Student: The target is a response regulator receiver protein from Geobacteraceae: MRSLIVDDDDIGRLMLATFLEDFGPCDQAENGQQALDLIDAATAEGNSYNLICLDIVMPVMDGTTTLRGIRERDQKQGGRTKVFMISACSSPEDIQDAFFEGDCDDYVVKPFQREAVSQMLQRHKLI

The starting nanobody is: QVQLQESGGGLVQAGGSLRLSCAASGTSISDFVVGWYRQAPGKERELVAGIFSDGATAYADSVKSRFTISRDNAKNTVYLQMNSLKPEDTAVYYCAAVNLAGDRKLYWGQGTQVTVSS

The two are predicted to dock like this:
């Protein structure tokens, strides 16, 4: 598994990276633009990310805009990257999106727990 | 075949409490996002509370602090504890569930009536 974490929160990003590194290489970005640049570089190398964990609220380029950029790239390549949205606070909108409108594949809610992350990876057949 | 069955509705005095149950069959509910919706006469169905598979919860502002959603994966059941009930809580309550890692199909229960008298 090759993963990318996109989160401007240094502590949360490092913690989740520590969990994901048990399962393969994990790259980090602090905003959506850095993320898209890394995604493009990985694609050019022929070693695209299997999983992107993407924070909803970020400076420079937010999670919603970044997700749109990811899906545009997926469409050009004929694939679908697994994208888990990182939520700092479960909201009714997150539940509604899970039921009806979510363009992401799942949600990871802070604070992160190693076992919960591992189980989510297993459910999505990433490990 | 996944099926959801609500129970625990009924008539209750204002200020009282009820506990709704959503029992699932045909699959384990442990991996599902589960929510409670309600629909009052003449109104659209609205989300009341939800719980993610990792246990994180969310509530509509109108029920926050009065209602508590919980899951018991051993019983394959999700609960809605409703305290300090008000007449405006009167509605049919529906359980909904989706497995985001599965087929992503939205399953609905048939609903249970809650009536709060003044």
């Amino acid at each position: 598994m090759r993963s990318l974490i996109v989160d401007d929160d240094d502590i949360g990003r490092l913690m989740l990276a520590t969990f994901l590194e048990d399962f393969g290489p994990c790259d980090q970005a602090e905003n959506g633009q850095q993320a898209l640049d890394l995604i493009d570089a990985a694609t050019a190398e022929g070693n695209s990310y299997n999983l992107i964990c993407l924070d909803i609220v970020m400076p420079v380029m937010d999670g919603t805009t970044t997700l749109r950029g990811i899906r545009e790239r997926d469409q050009k390549q004929g694939g679908r990257t697994k994208v888990f949205m990182i939520s700092a606070c479960s909201s009714p909108e997150d539940i509604q999106d899970a039921f009806f409108e979510g363009d992401c594949d799942d949600y990871v809610v802070k604070p992160f727990q190693r076992e919960a992350v591992s189980q989510m990876l297993q459910r999505h057949k990433l490990i | 075949q996944v099926q959801l069955q609500e129970s625990g509705g009924g008539l209750v005095q204002a200020g009282g409490s009820l506990r709704l149950s959503c029992a699932a069959s045909g699959t384990s509910i442990s991996d599902f996002v589960v929510g409670w919706y309600r629909q009052a006469p003449g109104k659209e169905r609205e989300l009341v509370a939800g719980i993610f598979s990792d246990g994180a919860t969310a509530y509509a502002d109108s029920v926050k602090s009065r209602f508590t959603i919980s899951r018991d994966n051993a019983k394959n059941t999700v609960y809605l504890q409703m305290n300090s009930l008000k007449p405006e809580d009167t509605a049919v309550y529906y359980c909904a569930a989706v497995n985001l890692a599965g087929d992503r199909k939205l399953y609905w229960g048939q609903g249970t009536q809650v009536t709060v008298s003044s």

Tutor: Every structure and every verdict on binding here is a prediction from a modeled interface, with nothing measured.

Student: Numbering each chain sequentially, what does G50N+F52D+V98T do to the nanobody?

Tutor: It ranks far worse than the start, which remains the current lead. Originally, Phe52 in CDR2 lies against the target's Ser90, Asp94, Ile95 and Tyr107, binder Gly50 grazes target Ile95, and Val98 in CDR3 meets target Phe99. Polar replacements probably suit this largely greasy patch poorly, but the model cannot place the variant reliably, and no single swap can be blamed.

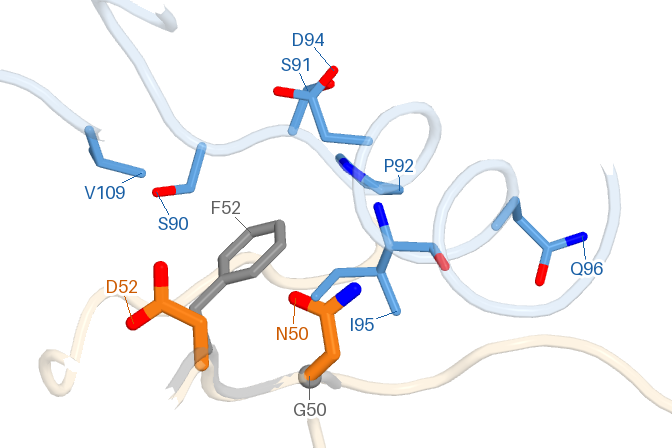
F52D and G50N are overlaid on the earlier pose near target Ser90, Asp94 and Ile95, with old side chains gray, new ones orange and target residues blue. Throughout, dashed lines are the polar contacts of just the one model drawn; the discussion ignores those that don't recur across predictions.

Student: What about V33L+D54S?

Tutor: Predicted binding is stronger, and this becomes the current lead. In CDR1, Leu33 keeps valine's contacts with target Ala98 and Phe99 and also reaches Ile95. In CDR2, Ser54 gives up aspartate's faint touch on target Val109 and Ala116. The longer hydrophobic side chain plausibly outweighs some packing lost by binder Tyr37 and Phe52, though neither swap is tested alone.

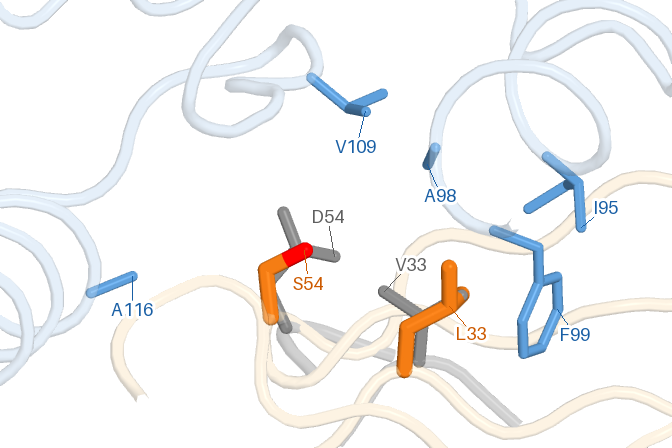
V33L and D54S are shown with target Ile95, Ala98, Phe99, Val109 and Ala116.

Student: How does G50I+F52W fare?

Tutor: It ranks far lower, with no dependable bound structure. In the current lead, binder Gly50 and Phe52 both sit by target Ile95, and Phe52 also meets target Tyr107. Both replacements are hydrophobic but larger, so crowding is a reasonable guess.

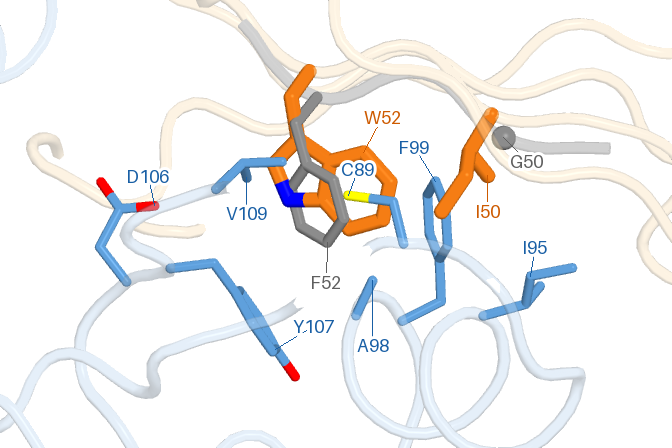
F52W and G50I appear beside target Cys89, Ile95, Tyr107 and Val109.

Student: And L33M by itself?

Tutor: Predicted binding is weaker. Methionine touches the same target residues as leucine, Ile95, Ala98 and Phe99, and binder Arg104 even gains a hydrogen bond to the backbone of target Cys104. The contacts don't explain the drop; perhaps branched leucine fits better than flexible methionine.

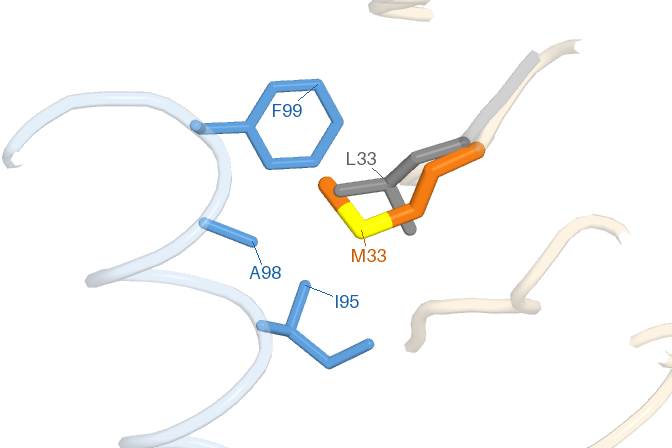
L33M is shown against target Ile95, Ala98 and Phe99.

Student: What happens with L33G+Y59D+L100I?

Tutor: That design is far inferior by the score, and its placement is uncertain. Glycine removes the side chain covering target Ile95, Ala98 and Phe99, a likely cost. However, Leu100 in CDR3 also rests on target Ala98 and Asp106 in the current lead, and Tyr59 in CDR2 skims target Pro92, so those swaps may contribute.

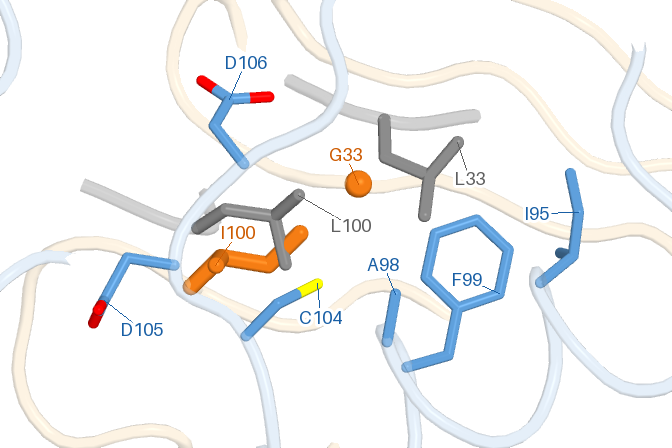
L100I and L33G are drawn with target Ile95, Ala98, Phe99 and Asp106.

Student: Where does I51L land?

Tutor: It ranks about the same, so the current lead keeps Ile51. Either side chain at this CDR2 position only brushes target Ile95. Binder Ala58 picks up target Pro92, and binder Arg104 bonds to the backbone of target Cys104, without evident benefit.

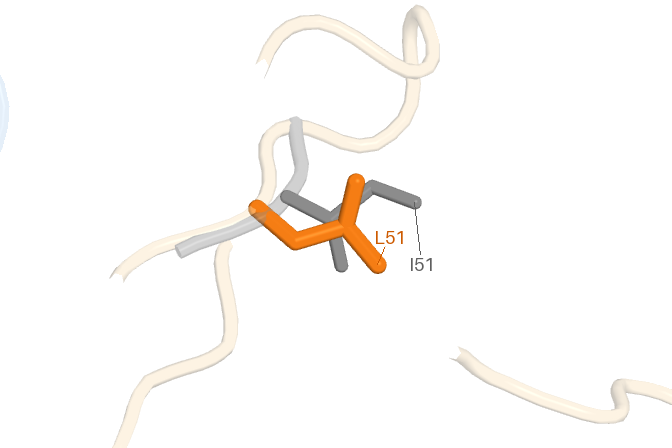
I51L is shown with no target residue near enough to draw.

Student: How about S30I+L33S+A101G?

Tutor: Predicted binding is much weaker, and no trustworthy complex emerges. Binder Ser30 has no lasting target contact to lose. Serine at binder position 33, though, replaces a hydrophobic contact with a small polar group, and glycine removes the methyl that Ala101 in CDR3 sets against target Arg123 and His124. Either loss could matter.

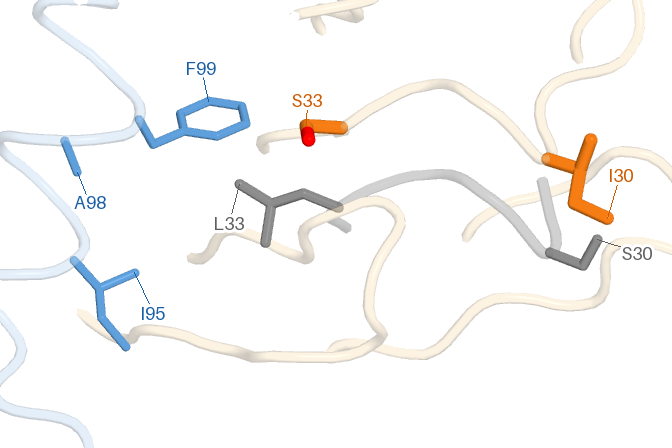
L33S and S30I are pictured with target Ile95, Ala98 and Phe99.

Student: What does L106K do?

Tutor: It ranks lower. Leu106 in CDR3 lies against target Phe99 and Phe100. Lysine keeps both contacts and adds a hydrogen bond to that Phe99's backbone. Presumably the bond doesn't repay the cost of partly burying a charge beside these rings.

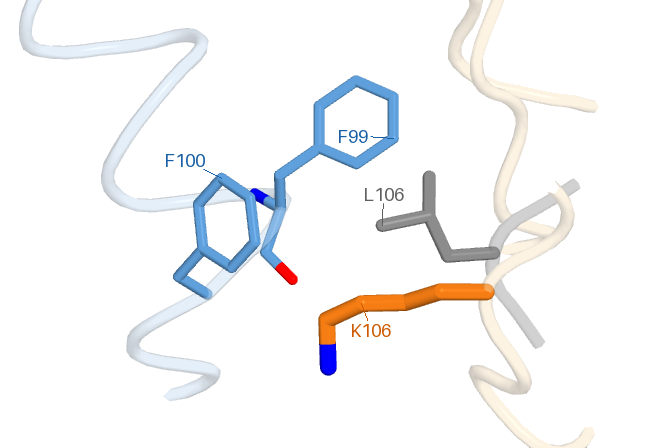
L106K is shown next to target Phe99 and Phe100.

Student: And L100H+R104L?

Tutor: This ranks far worse. Binder His100 trades leucine's packing on target Ala98 and Asp106 for a bond to the Ala98 backbone and contact with target Tyr107. Binder Leu104 rests on target Gly102, where arginine loosely approaches Ala98, Gly102, Cys104 and Asp105. Elsewhere, despite gains including a salt bridge from binder Asp31 to target Arg123, binder Tyr37 loses target Phe100 and binder Ala58 loses target Ser90 and Ser91. Leucine may be a poor partner for that polar loop, but its effect isn't isolated.

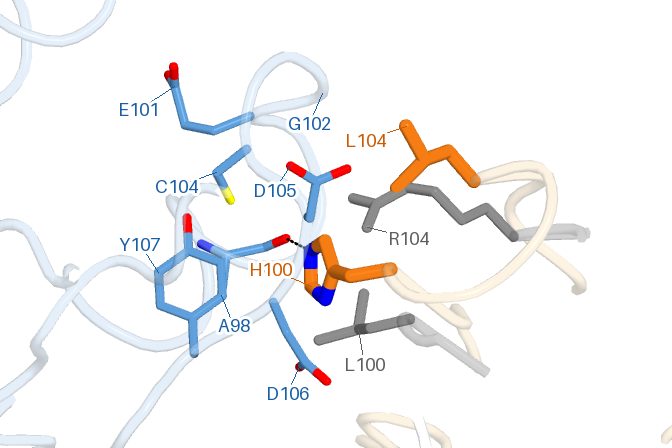
L100H and R104L appear with target Ala98, Gly102, Asp105, Asp106 and Tyr107.

Student: What comes of G50S+A56K+A101P?

Tutor: By the score it is far inferior, with no reliable docking. The current lead has small residues here: Gly50 near target Ile95, Ala56 on target Val109, and Ala101 on target Arg123 and His124. Added bulk, a new charge or proline's constraint on CDR3 could each upset the fit.

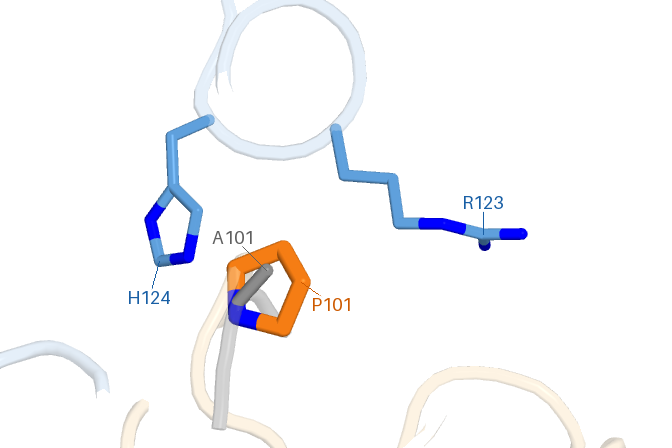
A101P is drawn beside target Arg123 and His124.

Student: How does I51T+A58N+L106I compare?

Tutor: It ranks higher, and all three swaps enter the current lead. In CDR2, Ala58 touches target Ser90, Ser91 and Ile95, whereas Asn58 hydrogen bonds to the backbone of target Cys89 and lies against Ser91 and Pro92. Binder Thr51 and Ile106 keep their predecessors' contacts. Binder Phe52 and Ala56 also reach target Cys89, and binder Asp31 regains its salt bridge to target Arg123, while binder Ser53 loses its bond to that arginine and binder Leu100 leaves target Ala98. An amide pairing with exposed loop backbone is an attractive explanation, though the credit belongs to the set.

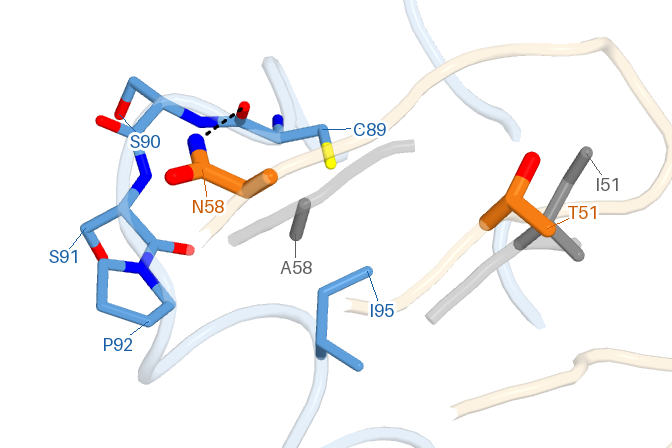
A58N and I51T are shown with target Cys89, Ser90, Ser91, Pro92 and Ile95.

Student: What about R104G+I106L?

Tutor: Predicted binding is far weaker, and the model finds no convincing arrangement. Glycine cannot make the side-chain hydrogen bonds that binder Arg104 offers the backbone of target Glu101, Cys104 and Asp105. Binder position 106 merely returns to leucine, which also covers target Phe99 and Phe100 in earlier designs, so suspicion falls mainly on losing arginine.

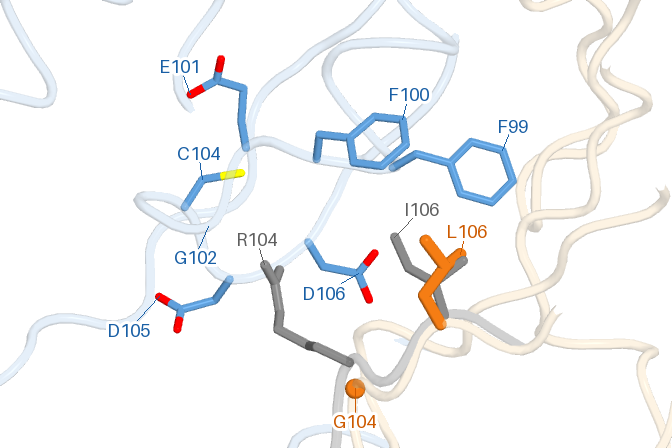
R104G and I106L are overlaid on the earlier pose near target Phe99, Phe100, Glu101, Cys104 and Asp105.

Student: What does L33M do in this background?

Tutor: It ranks worse here too. Contacts with target Ile95, Ala98 and Phe99 persist, and binder Ser53 recovers its bond to target Arg123. Again the contacts give no reason, but the repeat suggests a preference for leucine's shape.

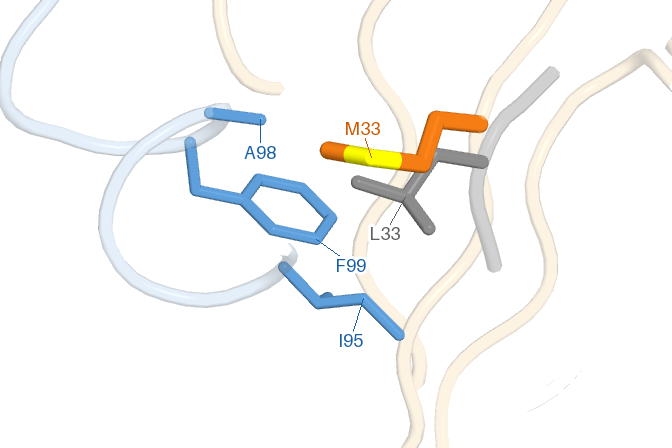
L33M is pictured among target Ile95, Ala98 and Phe99.

Student: And L100R?

Tutor: It is superior by the score and becomes the current lead. Where binder Leu100 rests only on target Asp106, arginine lies along Asp106 and Tyr107 and hydrogen bonds to the backbone of target Ala98, Glu101 and Cys104. Its long stem and donor-rich tip seem well matched to these carbonyls. Binder Arg104 rearranges, exchanging backbone bonds to target Glu101 and Asp105 for a bond to Gly102 and a salt bridge with Asp105, although it nears the target's like-charged Arg80. Binder Phe52 loses target Tyr107.

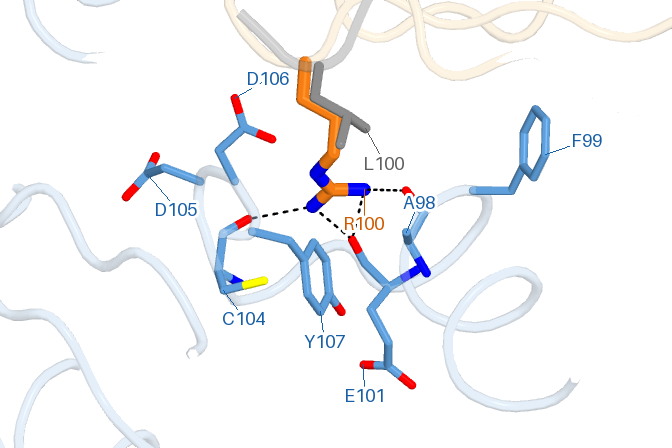
L100R is shown with target Ala98, Glu101, Cys104, Asp106 and Tyr107.

Student: How does G50S+F52Y+R104K turn out?

Tutor: It ranks far lower and cannot be placed with confidence. The swaps look mild, but they add hydroxyls where binder Gly50 borders target Ile95 and binder Phe52 nestles among target Cys89, Ile95, Ala98 and Val109. Lysine keeps the charge of binder Arg104 but may not reproduce its backbone bonds. Which matters most is unresolved.

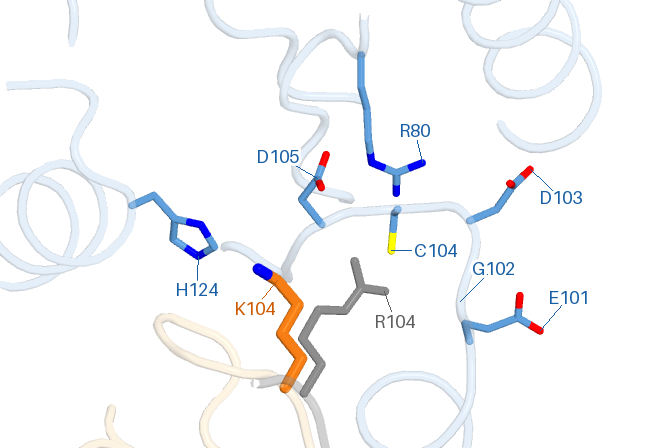
R104K is overlaid on the earlier pose near target Arg80, Gly102, Cys104 and Asp105.

Student: What is the result of G35D+Y59F+V98L?

Tutor: Predicted binding is much weaker, with no credible bound model. In the current lead, binder Gly35 and Val98 both adjoin target Phe99, while binder Tyr59 only grazes target Pro92. A carboxylate and a larger side chain might leave that phenylalanine a cramped, overly polar site.

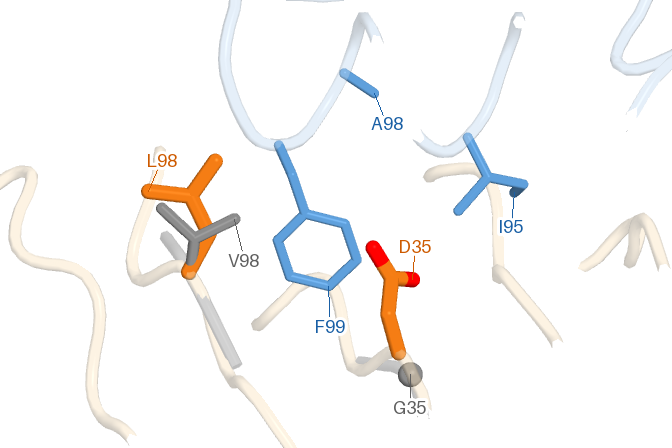
V98L and G35D are overlaid on the earlier pose beside target Ile95, Ala98 and Phe99.

Student: Which design is best overall?

Tutor: The one carrying V33L+I51T+D54S+A58N+L100R+L106I, which ranks far better than the start and has a confidently predicted interface: QVQLQESGGGLVQAGGSLRLSCAASGTSISDFLVGWYRQAPGKERELVAGTFSSGATNYADSVKSRFTISRDNAKNTVYLQMNSLKPEDTAVYYCAAVNRAGDRKIYWGQGTQVTVSS

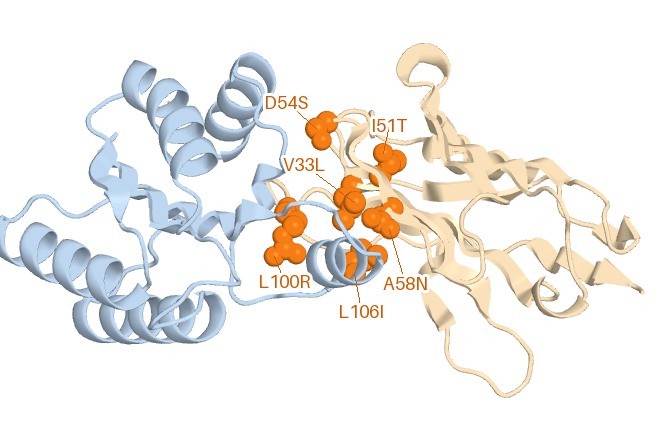
The whole final complex shows the target in pale blue and the binder in pale orange, with side chains that differ from the start as orange spheres.

Student: So what does this target want from a binder?

Tutor: The predictions favor a close hydrophobic cover for the target helix bearing Ile95, Ala98, Phe99 and Phe100. The binder supplies it through Leu33, Phe52, Ala96, Val98 and Ile106, helped by framework Tyr37, Leu47 and Trp108.

Around that core, they favor side chains that donate hydrogen bonds to the target's backbone: binder Asn58 for target Cys89, and binder Arg100 and Arg104 for the target stretch from Ala98 to Cys104. Of these, only Arg100 has its benefit shown by a lone swap. The binder's acidic Asp31 and small Ala101 meet target Arg123.

They disfavor methionine at binder position 33 and lysine at 106, even though both designs gain a hydrogen bond. Designs that enlarge binder Gly50, replace Phe52, Val98, Ala101 or Arg104, or shrink Leu33 to glycine or serine all rank far lower, though those warnings come only from combined swaps.